# Side-chain swaps in a nanobody against a multi-ubiquitin domain-containing protein

The target was a multi-ubiquitin domain-containing protein from Hyphomicrobiales.

Target sequence: MTNDDKKDGHDKTITIVVNGTPHSVPKNDELTYAEVVTYFDPTYPQHPQTVYSVTYTRGDKPKEGTLSPGGSVKAKDGMDFHVIPTSES

Starting nanobody, numbered sequentially along the chain like the target: QVQLQESGGGLVQAGGSLRLSCTTSGFTFRIIAISWFRQAPGEEREFVGAIMRYSDVTYYADSVKGRFTISRDNAKNTFYLQMNSLKTEDTAVYYCAALTVDRAVGGVLVYWGQGTQVTVSS

Every structure and binding effect described here was predicted by computation, not measured.

## Design 1: Tyr59→Val

In the starting nanobody, which served as the first baseline, Tyr59 of CDR2 hydrogen-bonded to the backbone of target Tyr39 and rested against target Pro42. Swapping it for valine was predicted to be damaging, so the baseline stood.

Valine still reached the proline but could not form the hydrogen bond, and binder Val57 lost contact with target His23. These uncompensated losses probably accounted for the decline.

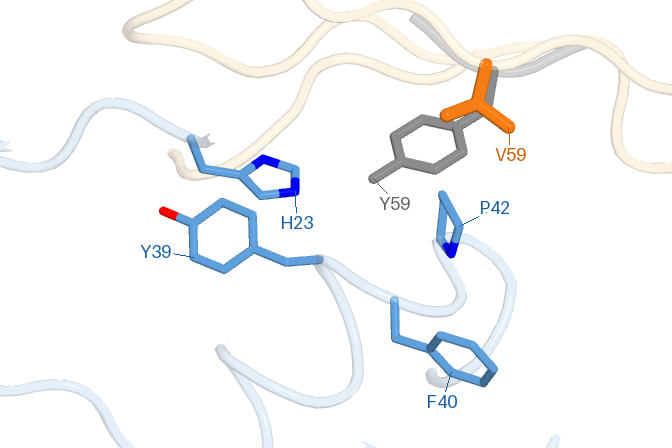
Tyr59→Val near target His23, Tyr39 and Pro42, with the old side chain gray, the new one orange and target residues blue. Dashes in these pictures mark polar contacts in a single prediction; the text follows the consensus of the predictions, so the two can differ.

## Design 2: Arg30→Asn + Ala50→Ile + Tyr54→Gln

Arg30 in CDR1 formed a salt bridge with target Asp29. In CDR2, Ala50 touched target Pro42, and Tyr54 lay across target Ser24 and Pro26. Together, the swaps were predicted to be damaging and were dropped.

Asn30 had no stable partner, Ile50 met target Pro45, and Gln54 only grazed the surface. The nanobody shifted, and its Tyr59 lost the backbone hydrogen bond. Any of the three swaps could have contributed.

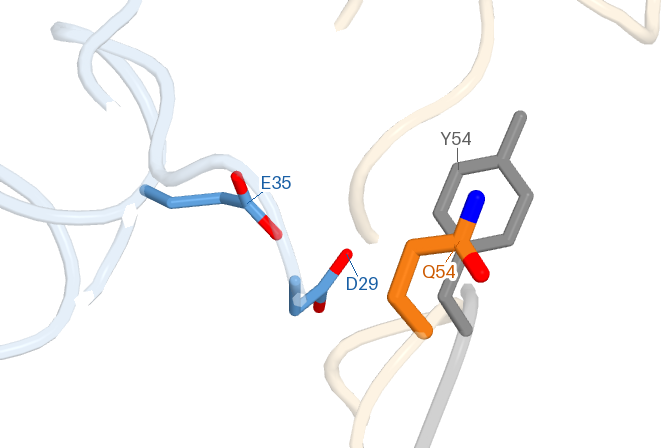
Tyr54→Gln near target Asp29 and Glu35, with the old binder superimposed on the new pose.

## Design 3: Val108→Ala

Val108 in CDR3 contacted Ala34 and Pro45, both in target helices. Trimming it to alanine was predicted to be damaging, and valine stayed.

The nanobody moved, bringing Ala108 against target Tyr44 and exchanging several other contacts. A lone methyl group was probably too small to span the two nonpolar residues that valine had bridged.

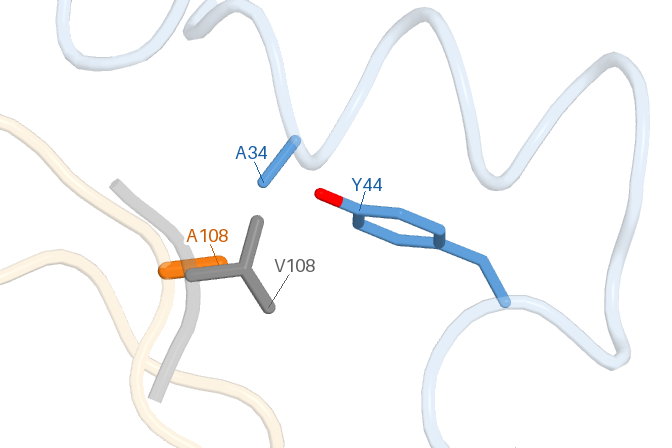
Val108→Ala near target Ala34 and Tyr44, with the old binder overlaid on the new pose.

## Design 4: Met52→Tyr + Tyr54→Asn + Tyr59→Thr

Within CDR2, Met52 touched target Tyr39, Tyr54 covered target Ser24 and Pro26, and Tyr59 engaged the target's Pro42 and Tyr39 backbone. The combination was predicted to be tolerated, with no clear gain, and was not adopted.

Tyr52 contacted target His23, Thr38, Tyr39 and Pro42 and hydrogen-bonded to the Thr38 and Tyr39 backbones. This may have offset the faint contact of Asn54 and the hydrogen bond missing from Thr59.

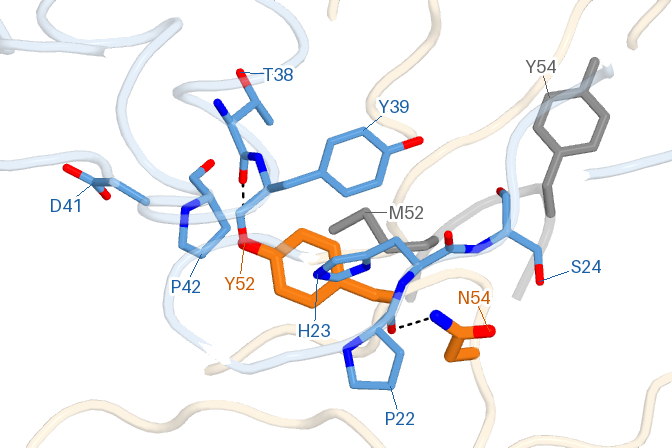
Met52→Tyr + Tyr54→Asn near target His23, Ser24, Thr38, Tyr39 and Pro42.

## Design 5: Arg30→Asn + Val108→Leu + Val110→Trp

Arg30 paired with target Asp29, while both CDR3 valines leaned on target Pro45 and Val108 also reached target Ala34. This set was predicted to be damaging, leaving the baseline unchanged.

The salt bridge disappeared, Leu108 retained only target Ala34, and Trp110 found no additional partner despite its size. Lost charge pairing or a poorer fit at the proline could each explain the result.

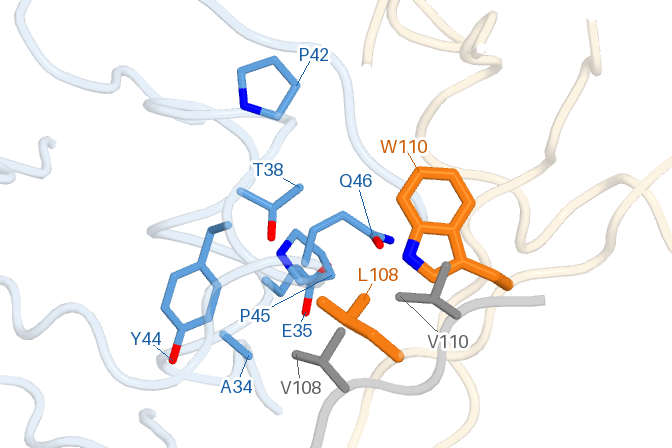
Val108→Leu + Val110→Trp near target Ala34, Pro45 and Gln46.

## Design 6: Phe29→Asp

Binder Phe29, in CDR1, had no lasting contact with the target. Aspartate here was predicted to be advantageous, and the design became the baseline.

The new residue made no stable contact either. Elsewhere, binder Ile32 moved from target Glu35 to Tyr39, binder Leu99 moved from target Pro45 to Pro42, and binder Tyr54 gained target Thr13. The effect may have been indirect, but the contacts did not establish a cause.

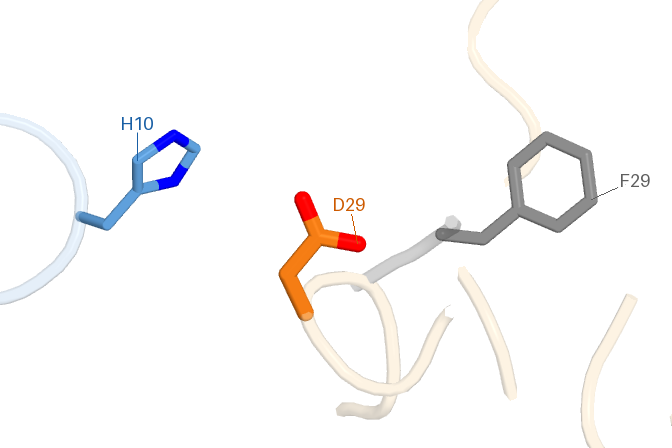
Phe29→Asp near target His10, with the old binder superimposed on the new pose.

## Design 7: Thr100→Ala

Thr100 lay in CDR3 without steadily touching the target. Alanine was predicted to be tolerated but brought no advantage and was not kept. It also stayed clear of the target, suggesting that the threonine hydroxyl contributed little.

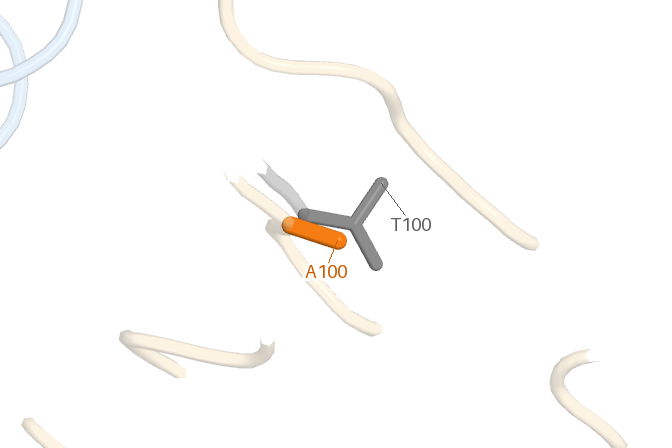
Thr100→Ala, with no target residue near enough to show.

## Design 8: Gly107→Glu

Gly107 in CDR3 only brushed target Ala34. The swap to glutamate was predicted to be advantageous and joined Phe29→Asp in the baseline.

Glu107 made glancing contacts with target Ala34 and Tyr44, and binder Ile32 regained target Glu35. No new salt bridge explained the gain. Replacing a flexible glycine may instead have steadied the loop.

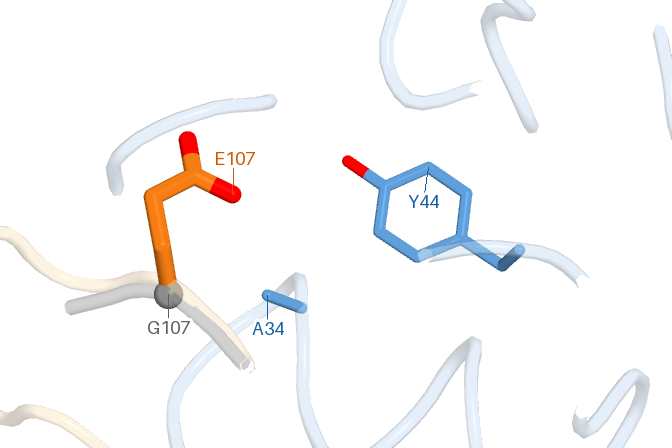
Gly107→Glu beside target Ala34 and Tyr44.

## Design 9: Ser55→Val

Ser55 in CDR2 sat against Ser24 on a target strand. Valine in its place was predicted to be damaging and was discarded.

Val55 touched target His23 instead, and binder Ile32 traded target Glu35 for Pro26. This part of the strand may suit a small polar neighbor better than a branched hydrophobic one.

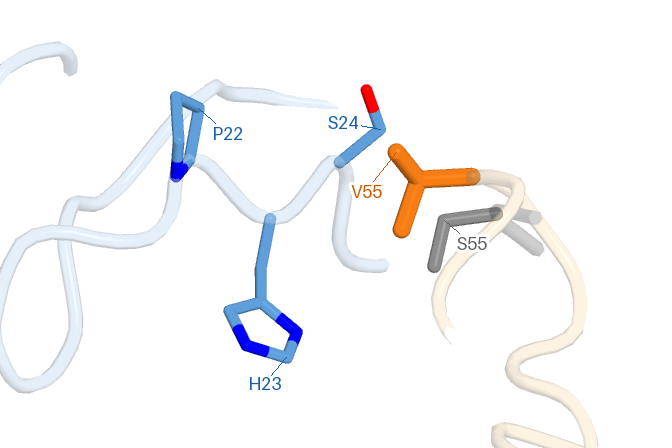
Ser55→Val beside target Pro22, His23 and Ser24.

## Design 10: Ser55→Leu

The same serine, still against target Ser24, was changed to leucine. This swap was also predicted to be damaging, so serine remained.

Leu55 likewise moved to target His23, while binder Arg103 lost a hydrogen bond to the backbone of target Glu30. Because leucine branches farther from the backbone than valine, added bulk or the missing hydroxyl seemed a likelier cause than the position of the branch.

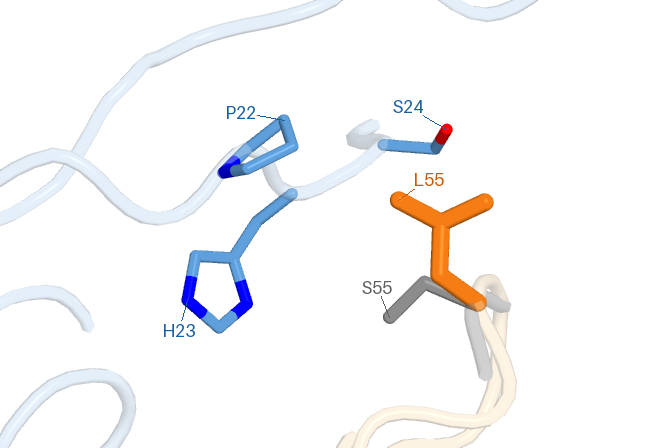
Ser55→Leu beside target Pro22, His23 and Ser24.

## Design 11: Ser55→His + Leu99→Tyr + Val108→Lys

Ser55 touched target Ser24. In CDR3, Leu99 met target Pro42, and Val108 nestled among target Ala34, Glu35, Thr38 and Pro45. The triple swap was predicted to be severely damaging and was abandoned.

No reliable pose emerged, so new contacts could not be assigned. Crowding by three larger residues, or a charge in the snug valine site, was a plausible but untested cause.

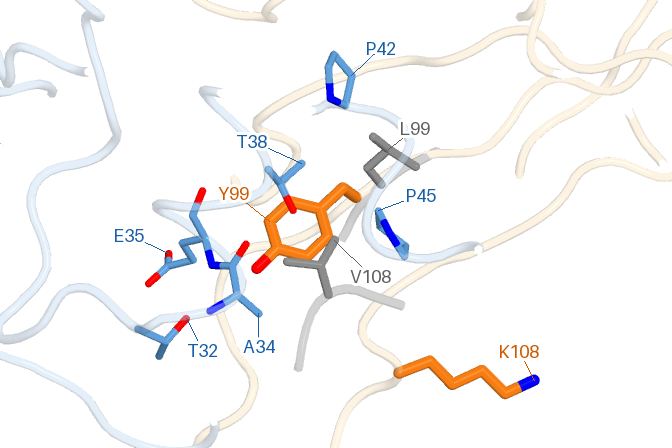
Leu99→Tyr + Val108→Lys near target Ala34, Glu35, Thr38, Pro42 and Pro45.

## Design 12: Ala33→Gly + Arg103→Tyr + Val105→Ile

Ala33 in CDR1 and Val105 in CDR3 lacked stable target contacts. Arg103 in CDR3 touched target Asn28, hydrogen-bonded to the target's Glu30 backbone and formed a salt bridge with its Glu35. Predicted to be tolerated, the swaps left the baseline as it was.

Tyr103 lay against target Asn28 and Thr32 and hydrogen-bonded to Glu35, while the other two positions stayed unengaged. The ring and hydroxyl apparently made up for the arginine's interactions.

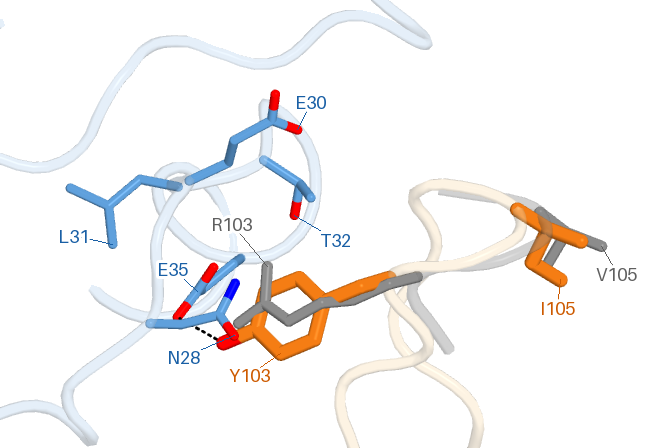
Arg103→Tyr + Val105→Ile near target Asn28, Glu30, Thr32 and Glu35.

## Design 13: Tyr54→Leu

In this baseline, Tyr54 of CDR2 contacted target Thr13 and Pro26. Leucine was predicted to be tolerated, an even exchange that was not carried forward.

Leu54 lined target Ser24, Val25 and Pro26, and binder Ser55 gained a hydrogen bond to target His23. An aliphatic side chain thus seemed able to cover this strand about as well as an aromatic one.

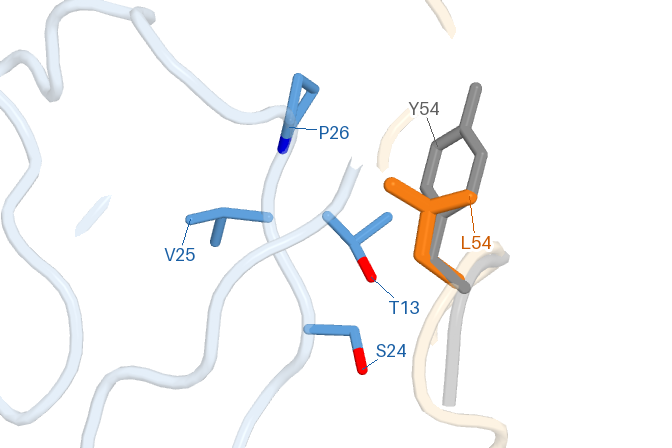
Tyr54→Leu near target Thr13, Ser24, Val25 and Pro26.

## Design 14: Ile32→Phe + Asp56→Gly + Arg103→Tyr

Ile32 in CDR1 touched Glu35, Thr38 and Tyr39 on a target helix. Asp56 in CDR2 had no steady partner, and Arg103 engaged target Asn28, Glu30 and Glu35. The combination was predicted to be advantageous, and all three swaps entered the baseline.

Phe32 settled on target Thr38 and Tyr39, and Tyr103 hydrogen-bonded to target Asn28 while touching Thr32. Gly56 made no stable contact, but neighboring Ser55 gained a hydrogen bond to target His23. Aromatic packing or a more pliable CDR2 turn may have helped, although no swap was tested alone.

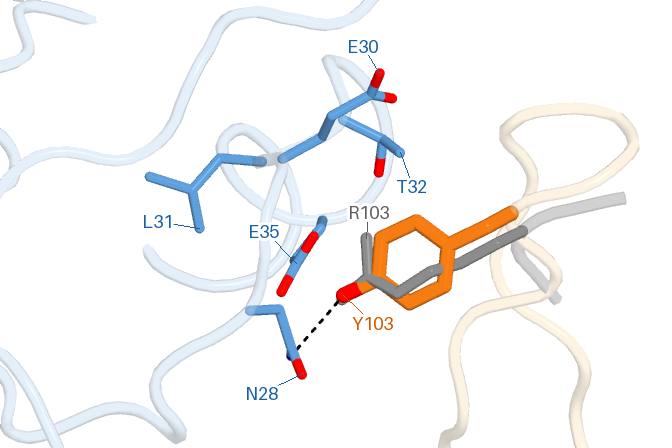
Arg103→Tyr near target Asn28, Glu30, Thr32 and Glu35.

## Design 15: Ala50→Val

Ala50 in CDR2 sat against target Pro42. Enlarging it to valine was predicted to be severely damaging, and alanine was retained.

Val50 still met the proline, now joined by binder Met52. However, Ser55 lost its hydrogen bond to target His23, and Val57 lost target Thr21. Two extra methyl groups in a tight space may have levered CDR2 away from the strand.

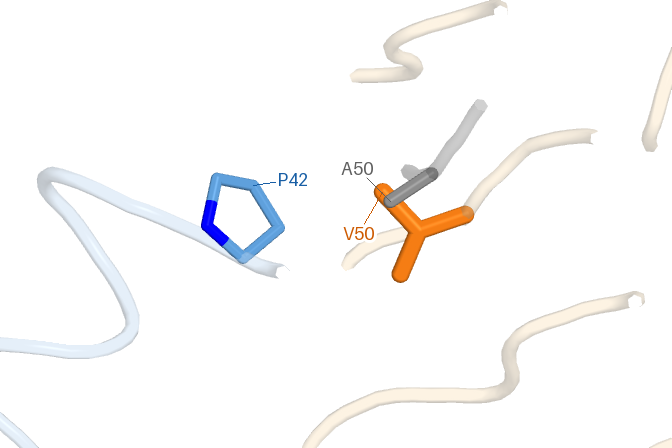
Ala50→Val against target Pro42.

## Design 16: Asp29→Val + Ser55→Arg + Val57→Leu

Binder Asp29 had no stable target contact, Ser55 hydrogen-bonded to target His23, and Val57 in CDR2 rested on target Thr21 and His23. These swaps were predicted to be strongly damaging and were set aside.

Arg55 touched target Pro22 and lacked the hydrogen bond, Leu57 merely skimmed the strand, and Val29 remained unengaged. Binder Phe32, Ala50 and Tyr103 each lost an interaction. The larger CDR2 residues probably fitted poorly, though the three effects could not be separated.

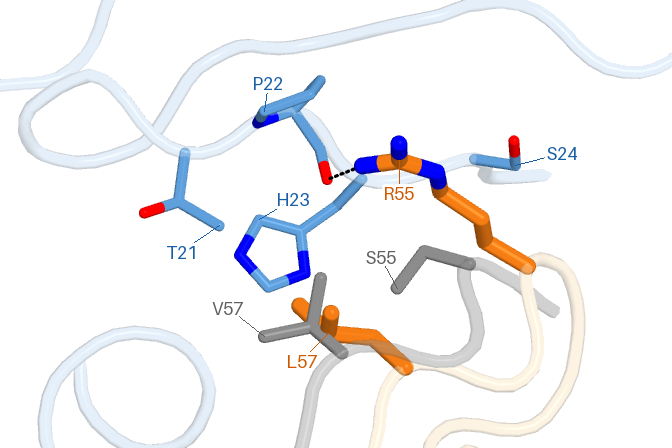
Ser55→Arg + Val57→Leu along target Thr21, Pro22, His23 and Ser24.

## Design 17: Ser55→Tyr + Tyr59→Glu + Val101→Thr

Ser55 and Tyr59 hydrogen-bonded to the target's His23 and Tyr39 backbone, respectively, while Val101 in CDR3 touched target Glu35. Replacing all three was predicted to be severely damaging, and the baseline held.

The variant could not be placed on the target with confidence. Disturbing two hydrogen-bonding sites and putting a charge near target Pro42 offered possible explanations.

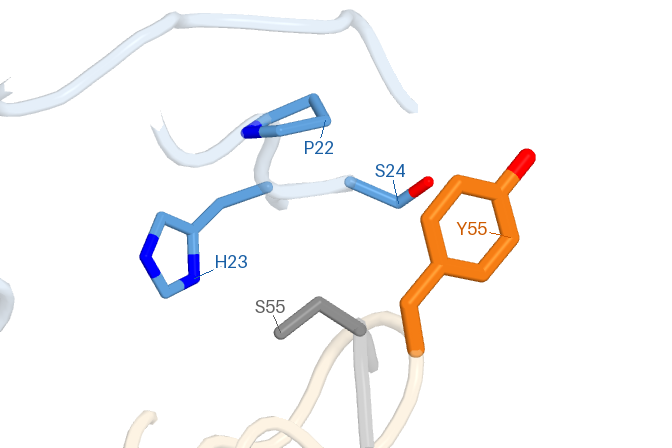
Ser55→Tyr near target Pro22, His23 and Ser24, with the variant overlaid on the earlier design's pose.

## Design 18: Gly106→Thr

Gly106 in CDR3 lightly touched target Thr32 and Ala34. Threonine was predicted to be tolerated, making little difference, and was not adopted.

Thr106 pressed against target Thr32 and hydrogen-bonded to the backbone of target Gly70. The cost of stripping water from the hydroxyl or adjusting the loop may have cancelled these gains.

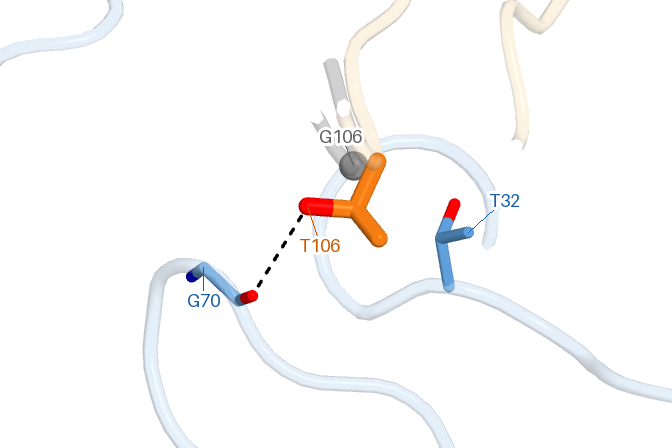
Gly106→Thr near target Thr32 and Gly70.

## Design 19: Asp29→Ile

Binder Asp29 in CDR1 still had no steady partner on the target. Isoleucine was predicted to be tolerated, without improvement, so aspartate stayed.

Ile29 was equally unengaged. Binder Arg30 gained salt bridges to target Asp29 and Glu35, while binder Ala50 and Tyr103 each lost an interaction. The neutral result suggested that the earlier gain at this position owed more to removing phenylalanine than to adding a charge.

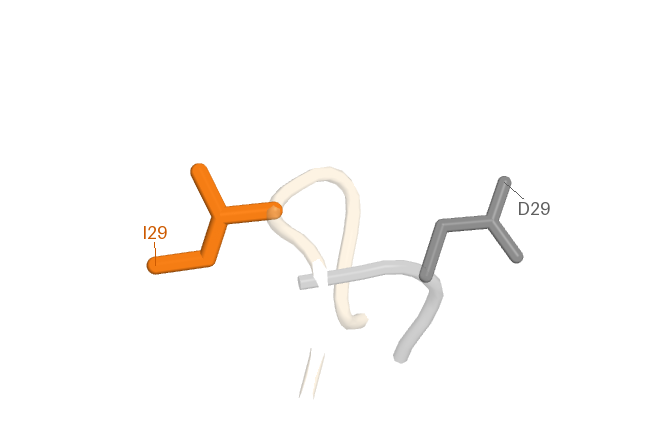
Asp29→Ile, with the old binder overlaid on the new pose and no target residue near enough to show.

## The resulting nanobody

Design 14 was the best overall, carrying Phe29→Asp + Ile32→Phe + Asp56→Gly + Arg103→Tyr + Gly107→Glu. Together these swaps were predicted to be highly advantageous relative to the start, and the interface was modelled with confidence.

Final sequence: QVQLQESGGGLVQAGGSLRLSCTTSGFTDRIFAISWFRQAPGEEREFVGAIMRYSGVTYYADSVKGRFTISRDNAKNTFYLQMNSLKTEDTAVYYCAALTVDYAVGEVLVYWGQGTQVTVSS

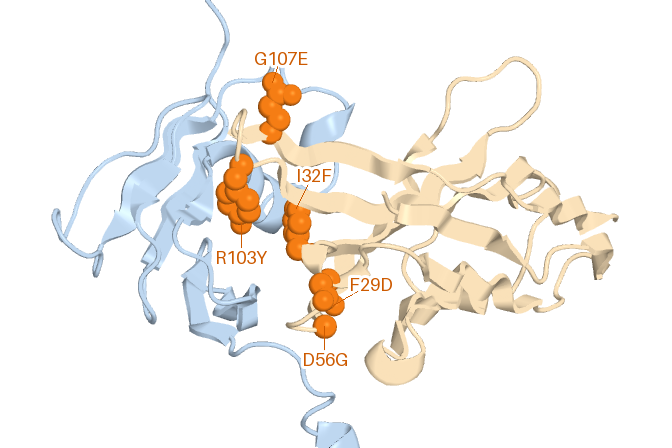
The final complex, with the target pale blue, the binder pale orange and side chains that differ from the start as orange spheres.

## What the target favored

The predictions favored largely nonpolar coverage of the target's helices and nearby loop. Binder Phe32 and Met52 covered target Tyr39, binder Phe47, Ala50 and Tyr59 surrounded target Pro42, and binder Leu99, Val108 and Val110 gathered around target Pro45. Size appeared critical, with alanine preferred over valine at binder position 50 and the reverse at 108.

Three binder side chains supplied hydrogen bonds: Ser55 to target His23, Tyr59 to the target's Tyr39 backbone, and Tyr103 to target Asn28. Binder position 55 favored small, polar serine, whereas 54 accepted tyrosine or leucine. At the binder's margins, the predictions preferred glutamate to glycine at 107 and aspartate to phenylalanine at 29, where isoleucine served about as well as aspartate.

The predictions argued against enlarging binder positions 50 or 55, replacing Val108, or removing the Tyr59 hydrogen bond without a substitute. Extra contacts alone did not ensure better predicted binding.